Client: The site I'm looking at has a tryptophan on a helix, flanked by aspartates. It belongs to an Imm32 family immunity protein from Brevundimonas sp., and my binder is a nanobody.

The target is MPAATPEDQKAVSEIYDALWALVDRRTQPEQFPEFVATRHHENAVELAGNTDGLLLLAAYALRTAMAKHEGYHEHIDEVAFAKAGSVSVIISRL

The starting nanobody is QVQLVESGGGLVQAGGSLRLSCAASGRTLRIVIMGWFRQAPGKEREFVAAITRFYDRTYYADSVKGRFTISRDNAKNTVYLQMNSLKPEDTAVYYCAASDIAIRYYDSPDEYNYWGQGTQVTVSS

This is the structural model for those sequences.
């Protein structure tokens, strides 16, 4: 699979920083990023969140897409920004 | 880059208290977790406590539960470790650590990618 060029890596880093900065500016004591993954009937997984939770999900996916190595992965659970009760989500680069 | 600076270490008698501070500077917006590790001479670095950026979830090593409290001040990008009922066994260099990667094992040093230089805590009998 083609690796990202240095220009592409820089562009992704700037987009990623902008997403984080946006979420950080919007975060308040009662308005946290919220994300929850729920398994439905074993045929579907629902990924739900408020705007900021979904922006963080996108930021993690973006970083994972540009990873240098196959098999790079991120865990989205209670240590990151998932709500209590969420199933653990792993985003992996093939 | 992120820089972490610890302060508040020192010499204290057993049963006493200390409060450590860790100030983060630089590109801190992406930090998802901060924590404290400690290392006594001849031992491996061990987990003490951690606090998440979102929801302020806290985690503690069994050896410090009920005696140590981790907290965070969002306005100053600063994390604190309040250490009460100190024992000689708590003597160590205490390191602040942070990660901007969504990590799985909050109690593993290998999961943290930013580290301070450490502050000495000495608990005398």
């Amino acid at each position: 699979m083609p690796a990202a060029t240095p220009e592409d890596q820089k562009a992704v880093s700037e987009i990623y920083d902008a997403l984080w900065a946006l979420v950080d500016r919007r975060t308040q004591p009662e308005q946290f990023p919220e994300f929850v993954a729920t398994r439905h009937h074993e045929n579907a997984v629902e990924l739900a969140g408020n705007t900021d939770g979904l922006l963080l999900l996108a930021a993690y996916a973006l970083r994972t897409a540009m990873a240098k190595h196959e098999g790079y992965h991120e865990h989205i659970d209670e240590v990151a920004f998932a709500k209590a009760g969420s199933v653990s989500v792993i985003i992996s680069r093939l | 880059q992120v820089q972490l600076v610890e302060s508040g270490g020192g010499l204290v008698q057993a049963g006493g208290s200390l409060r450590l501070s860790c100030a983060a500077s630089g590109r801190t917006l992406r930090i998802v977790i901060m924590g404290w590790f400690r290392q006594a001479p001849g031992k491996e670095r061990e987990f003490v406590a951690a606090i998440t950026r979102f929801y302020d979830r806290t985690y503690y090593a069994d050896s410090v539960k009920g005696r140590f409290t981790i907290s965070r001040d969002n306005a100053k990008n600063t994390v604190y470790l309040q250490m009460n009922s100190l024992k000689p066994e708590d003597t160590a260099v205490y390191y602040c650590a942070a990660s901007d990667i969504a990590i799985r094992y909050y109690d593993s040093p290998d999961e943290y990618n930013y580290w301070g230089q450490g502050t000495q805590v000495t608990v005398s009998s």

Consultant: That is the target's W20, with D17 and D24, numbering each chain sequentially rather than by an antibody scheme. The nanobody's CDR1 lies along this helix, CDR2 reaches the target's loops around F32 and V79, and CDR3 meets the strand carrying H75. All structures and outcomes here are computed, and none has been measured.

Client: What does F54Y+Y55G+A102S+I103L do to the nanobody?

Consultant: It is predicted to weaken binding. Originally, F54 sits among the target's W20, P33, L56 and F81, Y55 leans on its F32, and A102 on its Y60. The variant has no reliable placement, so no single swap can be blamed.

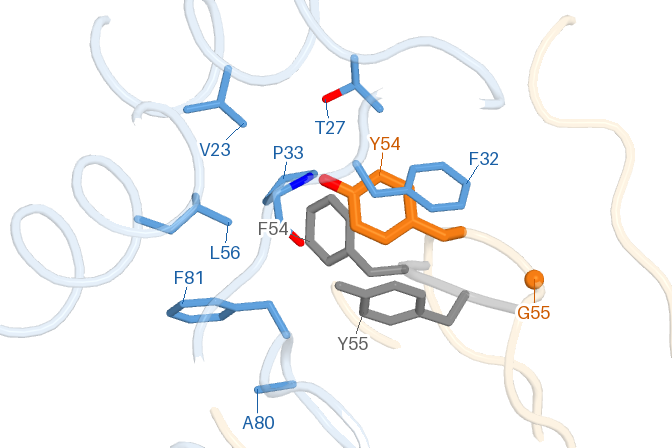
F54Y and Y55G laid onto the earlier pose near the target's F32, P33 and F81, with old side chains gray, new ones orange and target residues blue. Only one of the repeated predictions is pictured each time, with dashes for its possible hydrogen bonds; a bond that most other predictions lack is treated as absent in the text.

Client: And I33R, in CDR1?

Consultant: The predicted effect is negative. I33 only grazes the target's V79, and with arginine the complex cannot be placed with confidence. A long, charged side chain probably fits poorly beside that nonpolar residue.

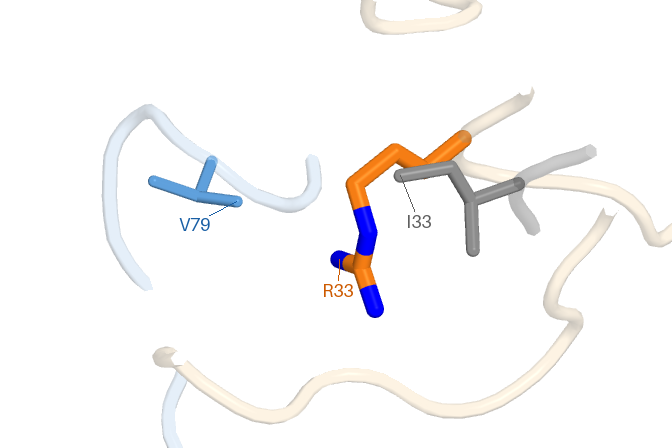
I33R beside the target's V79.

Client: What about R30F+F54P+Y55L+I103Y?

Consultant: That is predicted to be damaging. It removes R30's salt bridge to the target's D17 and both CDR2 rings at 54 and 55. The resulting pose is too uncertain to interpret.

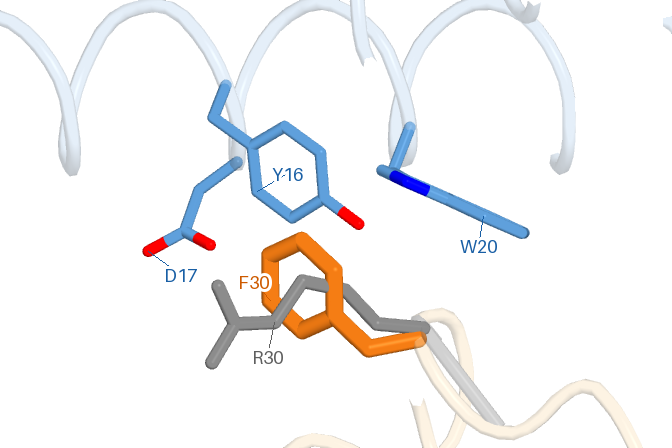
R30F laid onto the earlier pose, with the target's Y16, D17 and W20.

Client: How does R104H fare, in CDR3?

Consultant: It is predicted to strengthen binding, and becomes the template, the design that further swaps build on. Histidine keeps arginine's contact with the target's H75 and adds a hydrogen bond to D77. The nanobody's A102 also pairs backbone to backbone with H75, so the compact ring may let CDR3 settle against the strand.

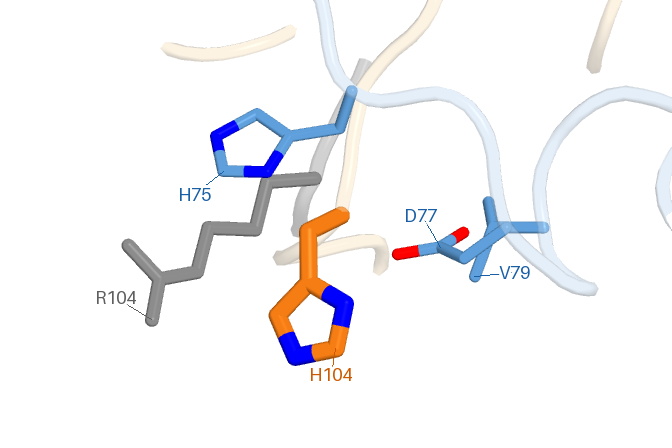
R104H with the target's H75, D77 and V79.

Client: What about R57Y, in CDR2?

Consultant: The predicted effect is negative. Arginine hydrogen-bonds to the backbone of the target's E78 and A82, whereas tyrosine rests against E78 and A84 and bonds to A84's backbone. Neighbouring residues gain contacts too, so the contacts don't readily explain the setback.

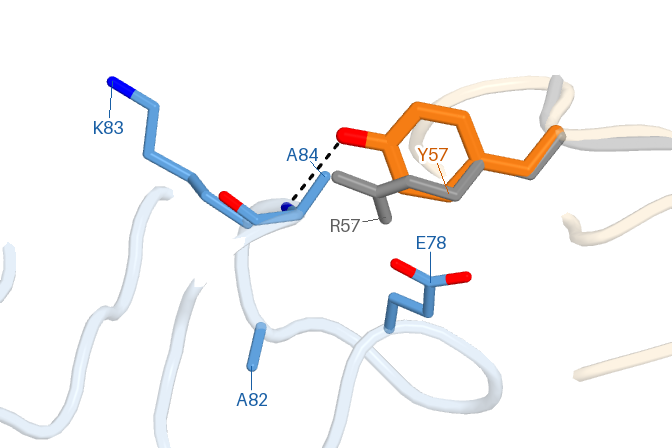
R57Y with the target's E78, A82 and A84.

Client: And V32L+R57N?

Consultant: The pair is predicted to weaken binding. In CDR1, leucine loses valine's light touch on the target's W20, Y60 and V79. Asparagine, probably too short, gives up arginine's backbone bonds and just brushes E78. The pose shifts, separating the nanobody's R30 from D17 and W20.

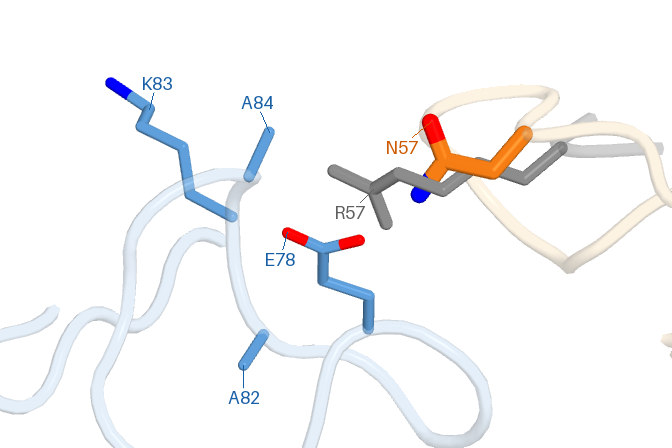
R57N with the target's E78 and A82.

Client: What happens with V32I+I101R?

Consultant: This is predicted to be advantageous, and both swaps enter the template. Isoleucine, slightly larger than valine, fits against the target's Y60 and A80. In CDR3, R101 trades isoleucine's packing against E74 for glancing contacts nearby. Better filling at 32 is a plausible cause, but neither swap is isolated.

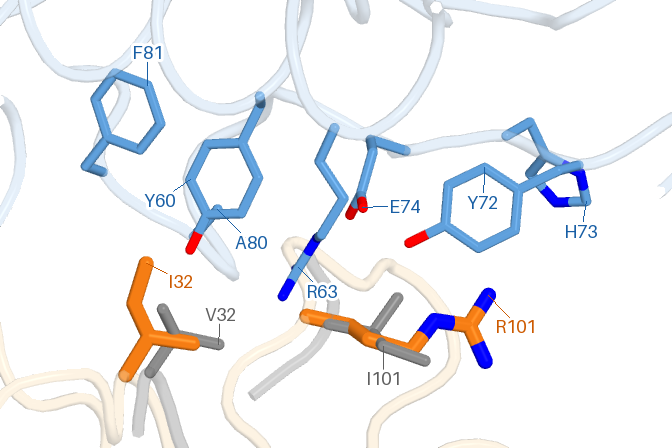
I101R and V32I with the target's Y60, E74 and A80.

Client: How about R30F+R57W?

Consultant: Together they are predicted to be damaging. Phenylalanine still covers the target's Y16 and W20 but cannot form a salt bridge with D17. Tryptophan loses arginine's backbone bonds and hardly reaches E78. Either loss could be responsible.

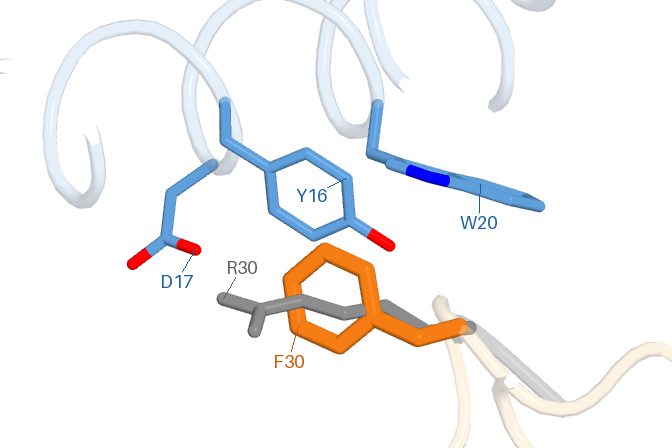
R30F with the target's Y16, D17 and W20.

Client: And F54Y alone?

Consultant: The predicted effect is positive, so the template takes it. Either ring nestles among the target's F32, P33, L56 and F81. The nanobody's R30 and R53 actually lose their salt bridges to D17 and D24, so the contacts leave this gain unexplained.

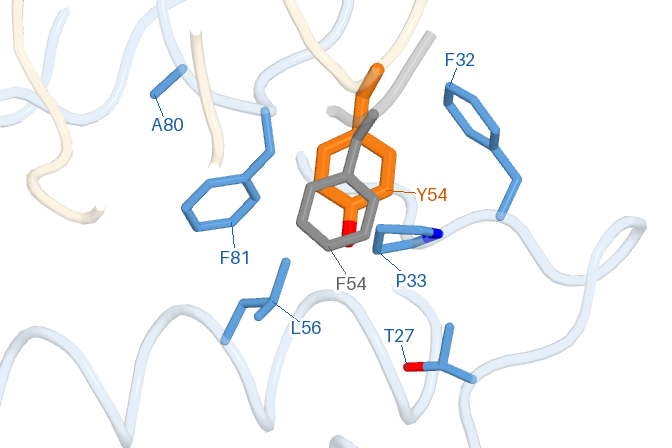
F54Y among the target's F32, P33, L56 and F81.

Client: What does L29N+I33L+Y54F+R57Y do?

Consultant: It is predicted to strengthen binding, and all four carry forward. N29 stays against the target's D24 but leaves T27, L33 makes firmer contact with V79, and F54 occupies the same hydrophobic pocket. Y57 lies along E78, K83 and A84, bonding to A84's backbone. The salt bridges to D17 and D24 return. Since R57Y alone was unfavorable earlier, its value may depend on its neighbours, or the other swaps may outweigh it.

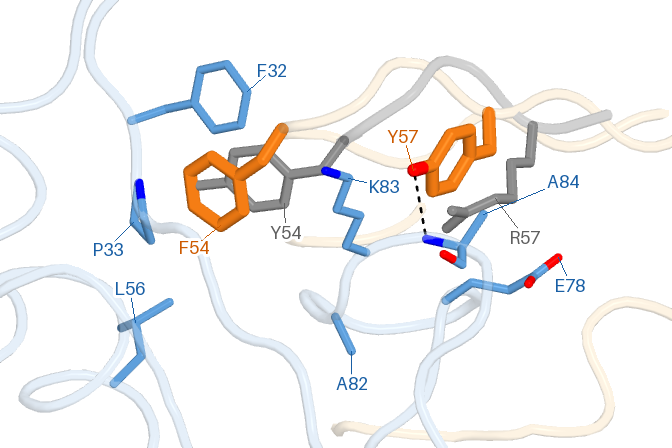
Y54F and R57Y with the target's F32, P33, E78, K83 and A84.

Client: What about R53N, in CDR2?

Consultant: It is predicted to weaken binding sharply. Arginine pairs with the target's D24, while short, neutral asparagine holds no lasting contact. The nanobody's R30 also switches from D17 to D24, suggesting that R53 helps keep the charges aligned along the helix.

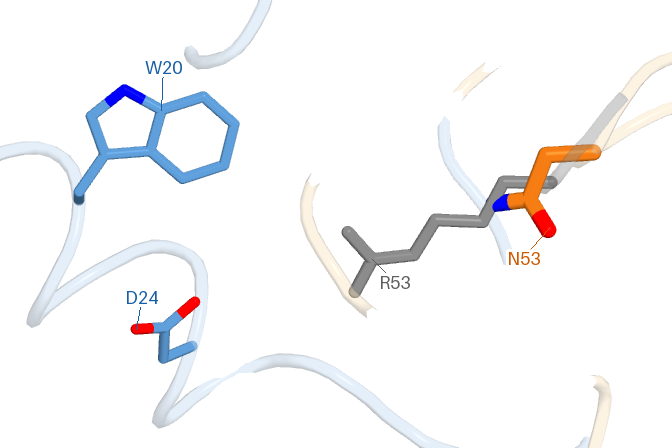
R53N with the target's W20 and D24.

Client: And Y59G, in the same loop?

Consultant: The predicted effect is strongly negative. Tyrosine hydrogen-bonds to the target's E78 and presses against V79, and glycine does neither. The nanobody's Y57 also loses K83, so Y59 may brace its neighbour.

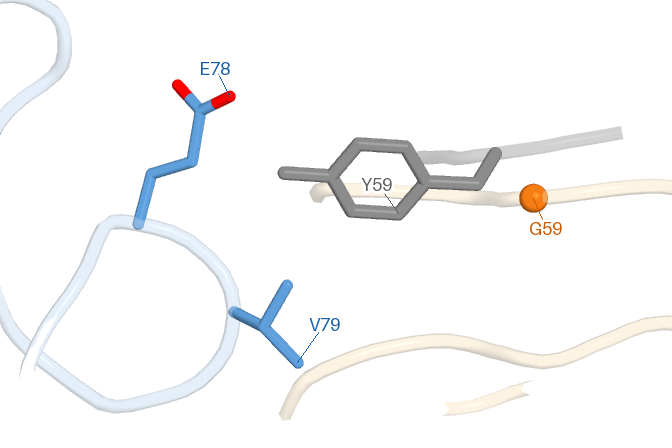
Y59G with the target's E78 and V79.

Client: How does F54N fare?

Consultant: It is predicted to be very damaging. Asparagine hydrogen-bonds to the backbone of the target's P33 and F81 but loses the ring's contact with F32 and L56. Polar bonds apparently cannot make up for leaving a hydrophobic pocket underfilled.

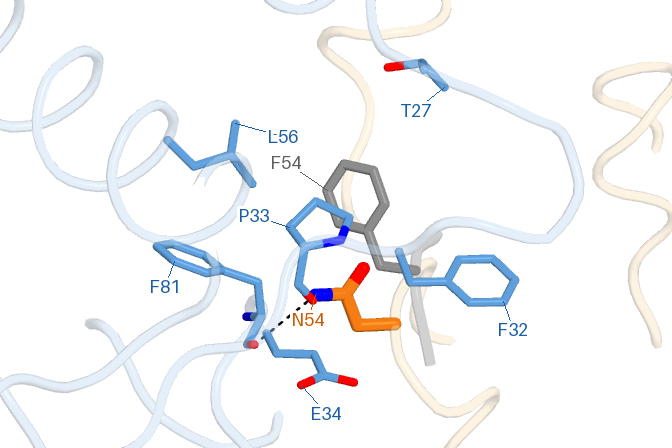
F54N with the target's F32, P33, L56 and F81.

Client: What about H104K?

Consultant: Binding is predicted to weaken. Lysine keeps contact with the target's H75 but drops the hydrogen bond to D77. Arginine lacked it too, so histidine's geometry seems to matter more than a positive charge.

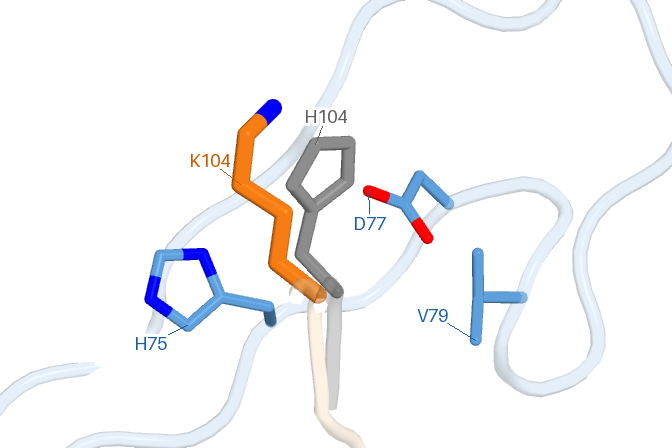
H104K with the target's H75 and D77.

Client: And R30M?

Consultant: It is predicted to be tolerated, with little change, and the template keeps arginine. Methionine lies across the target's Y16, D17 and W20 as arginine does, without the salt bridge. Packing by a long, flexible chain may be what counts here.

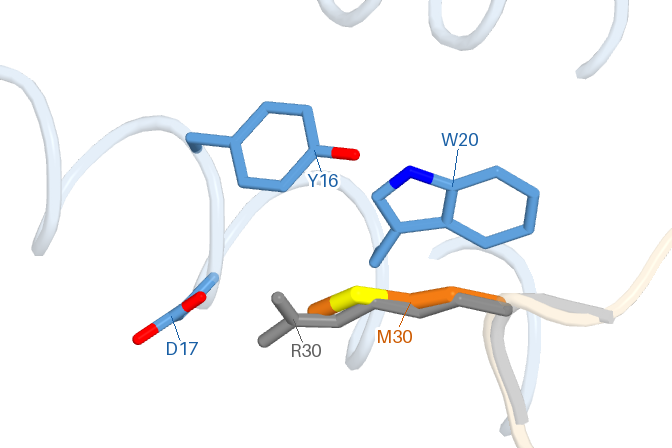
R30M with the target's Y16, D17 and W20.

Client: What happens with A102L+I103L+H104N+Y106T, all in CDR3?

Consultant: The predicted effect is heavily negative. L102 leaves the target's Y60 and E74 for H75 and V79, while L103 gains Y72 and backbone bonds to H73 and H75. N104 loses the bond to D77, and T106 stays against V79. The salt bridges to D17 and D24 also vanish, so rearranging CDR3 may disturb the far side of the interface.

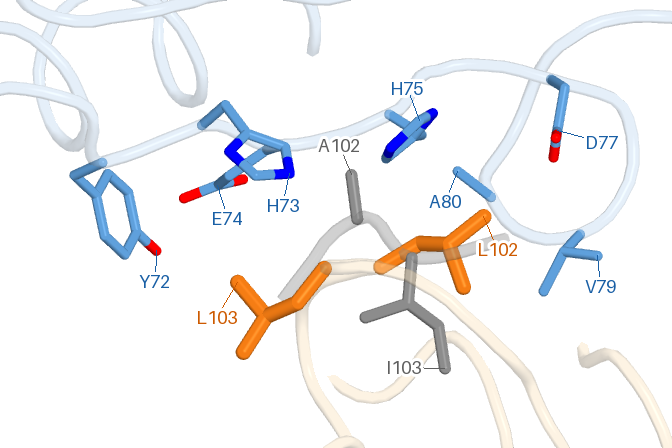
A102L and I103L with the target's Y72, H73, H75 and V79.

Client: And T52I, in CDR2?

Consultant: It is predicted to weaken binding greatly. Both side chains touch the target's V79, but with isoleucine the nanobody's L33 loses V79, Y57 loses K83, and Y59 loses its bond to E78. The extra bulk probably crowds these neighbours.

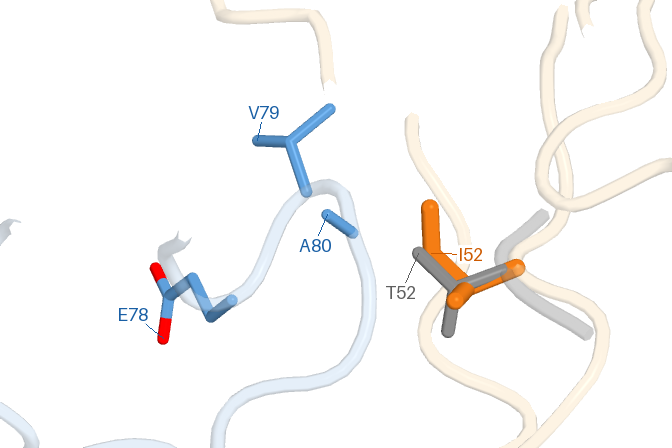
T52I with the target's E78, V79 and A80.

Client: Which design comes out best overall?

Consultant: The one carrying L29N+V32I+I33L+R57Y+I101R+R104H. It is predicted to bind far more strongly than the start, with a confidently modelled interface.

Its sequence is QVQLVESGGGLVQAGGSLRLSCAASGRTNRIILMGWFRQAPGKEREFVAAITRFYDYTYYADSVKGRFTISRDNAKNTVYLQMNSLKPEDTAVYYCAASDRAIHYYDSPDEYNYWGQGTQVTVSS

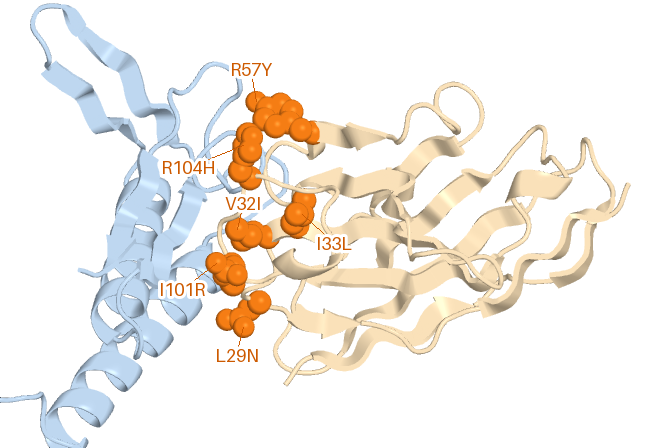
The final complex, with the target pale blue, the nanobody pale orange and side chains that differ from the start as orange spheres.

Client: So what does this target want from a binder?

Consultant: The predictions favor an aromatic ring at nanobody position 54, filling the pocket of the target's F32, P33, L56 and F81. Around the target's E78 and V79, they favor a small threonine at 52 and a tyrosine at 59 that both packs and hydrogen-bonds. Aliphatic residues at 32 and 33 and tyrosine at 57 suit this region too, though they succeed only in combinations.

On the helix, the predictions favor arginine at 53 facing the target's D24, while either arginine or methionine at 30 can cover W20. On the strand, they favor histidine at 104, reaching the target's H75 and D77, with backbone pairing from 102.

They argue against arginine at 33, extra bulk at 52, short side chains at 53, 54 or 59, and long basic ones at 104.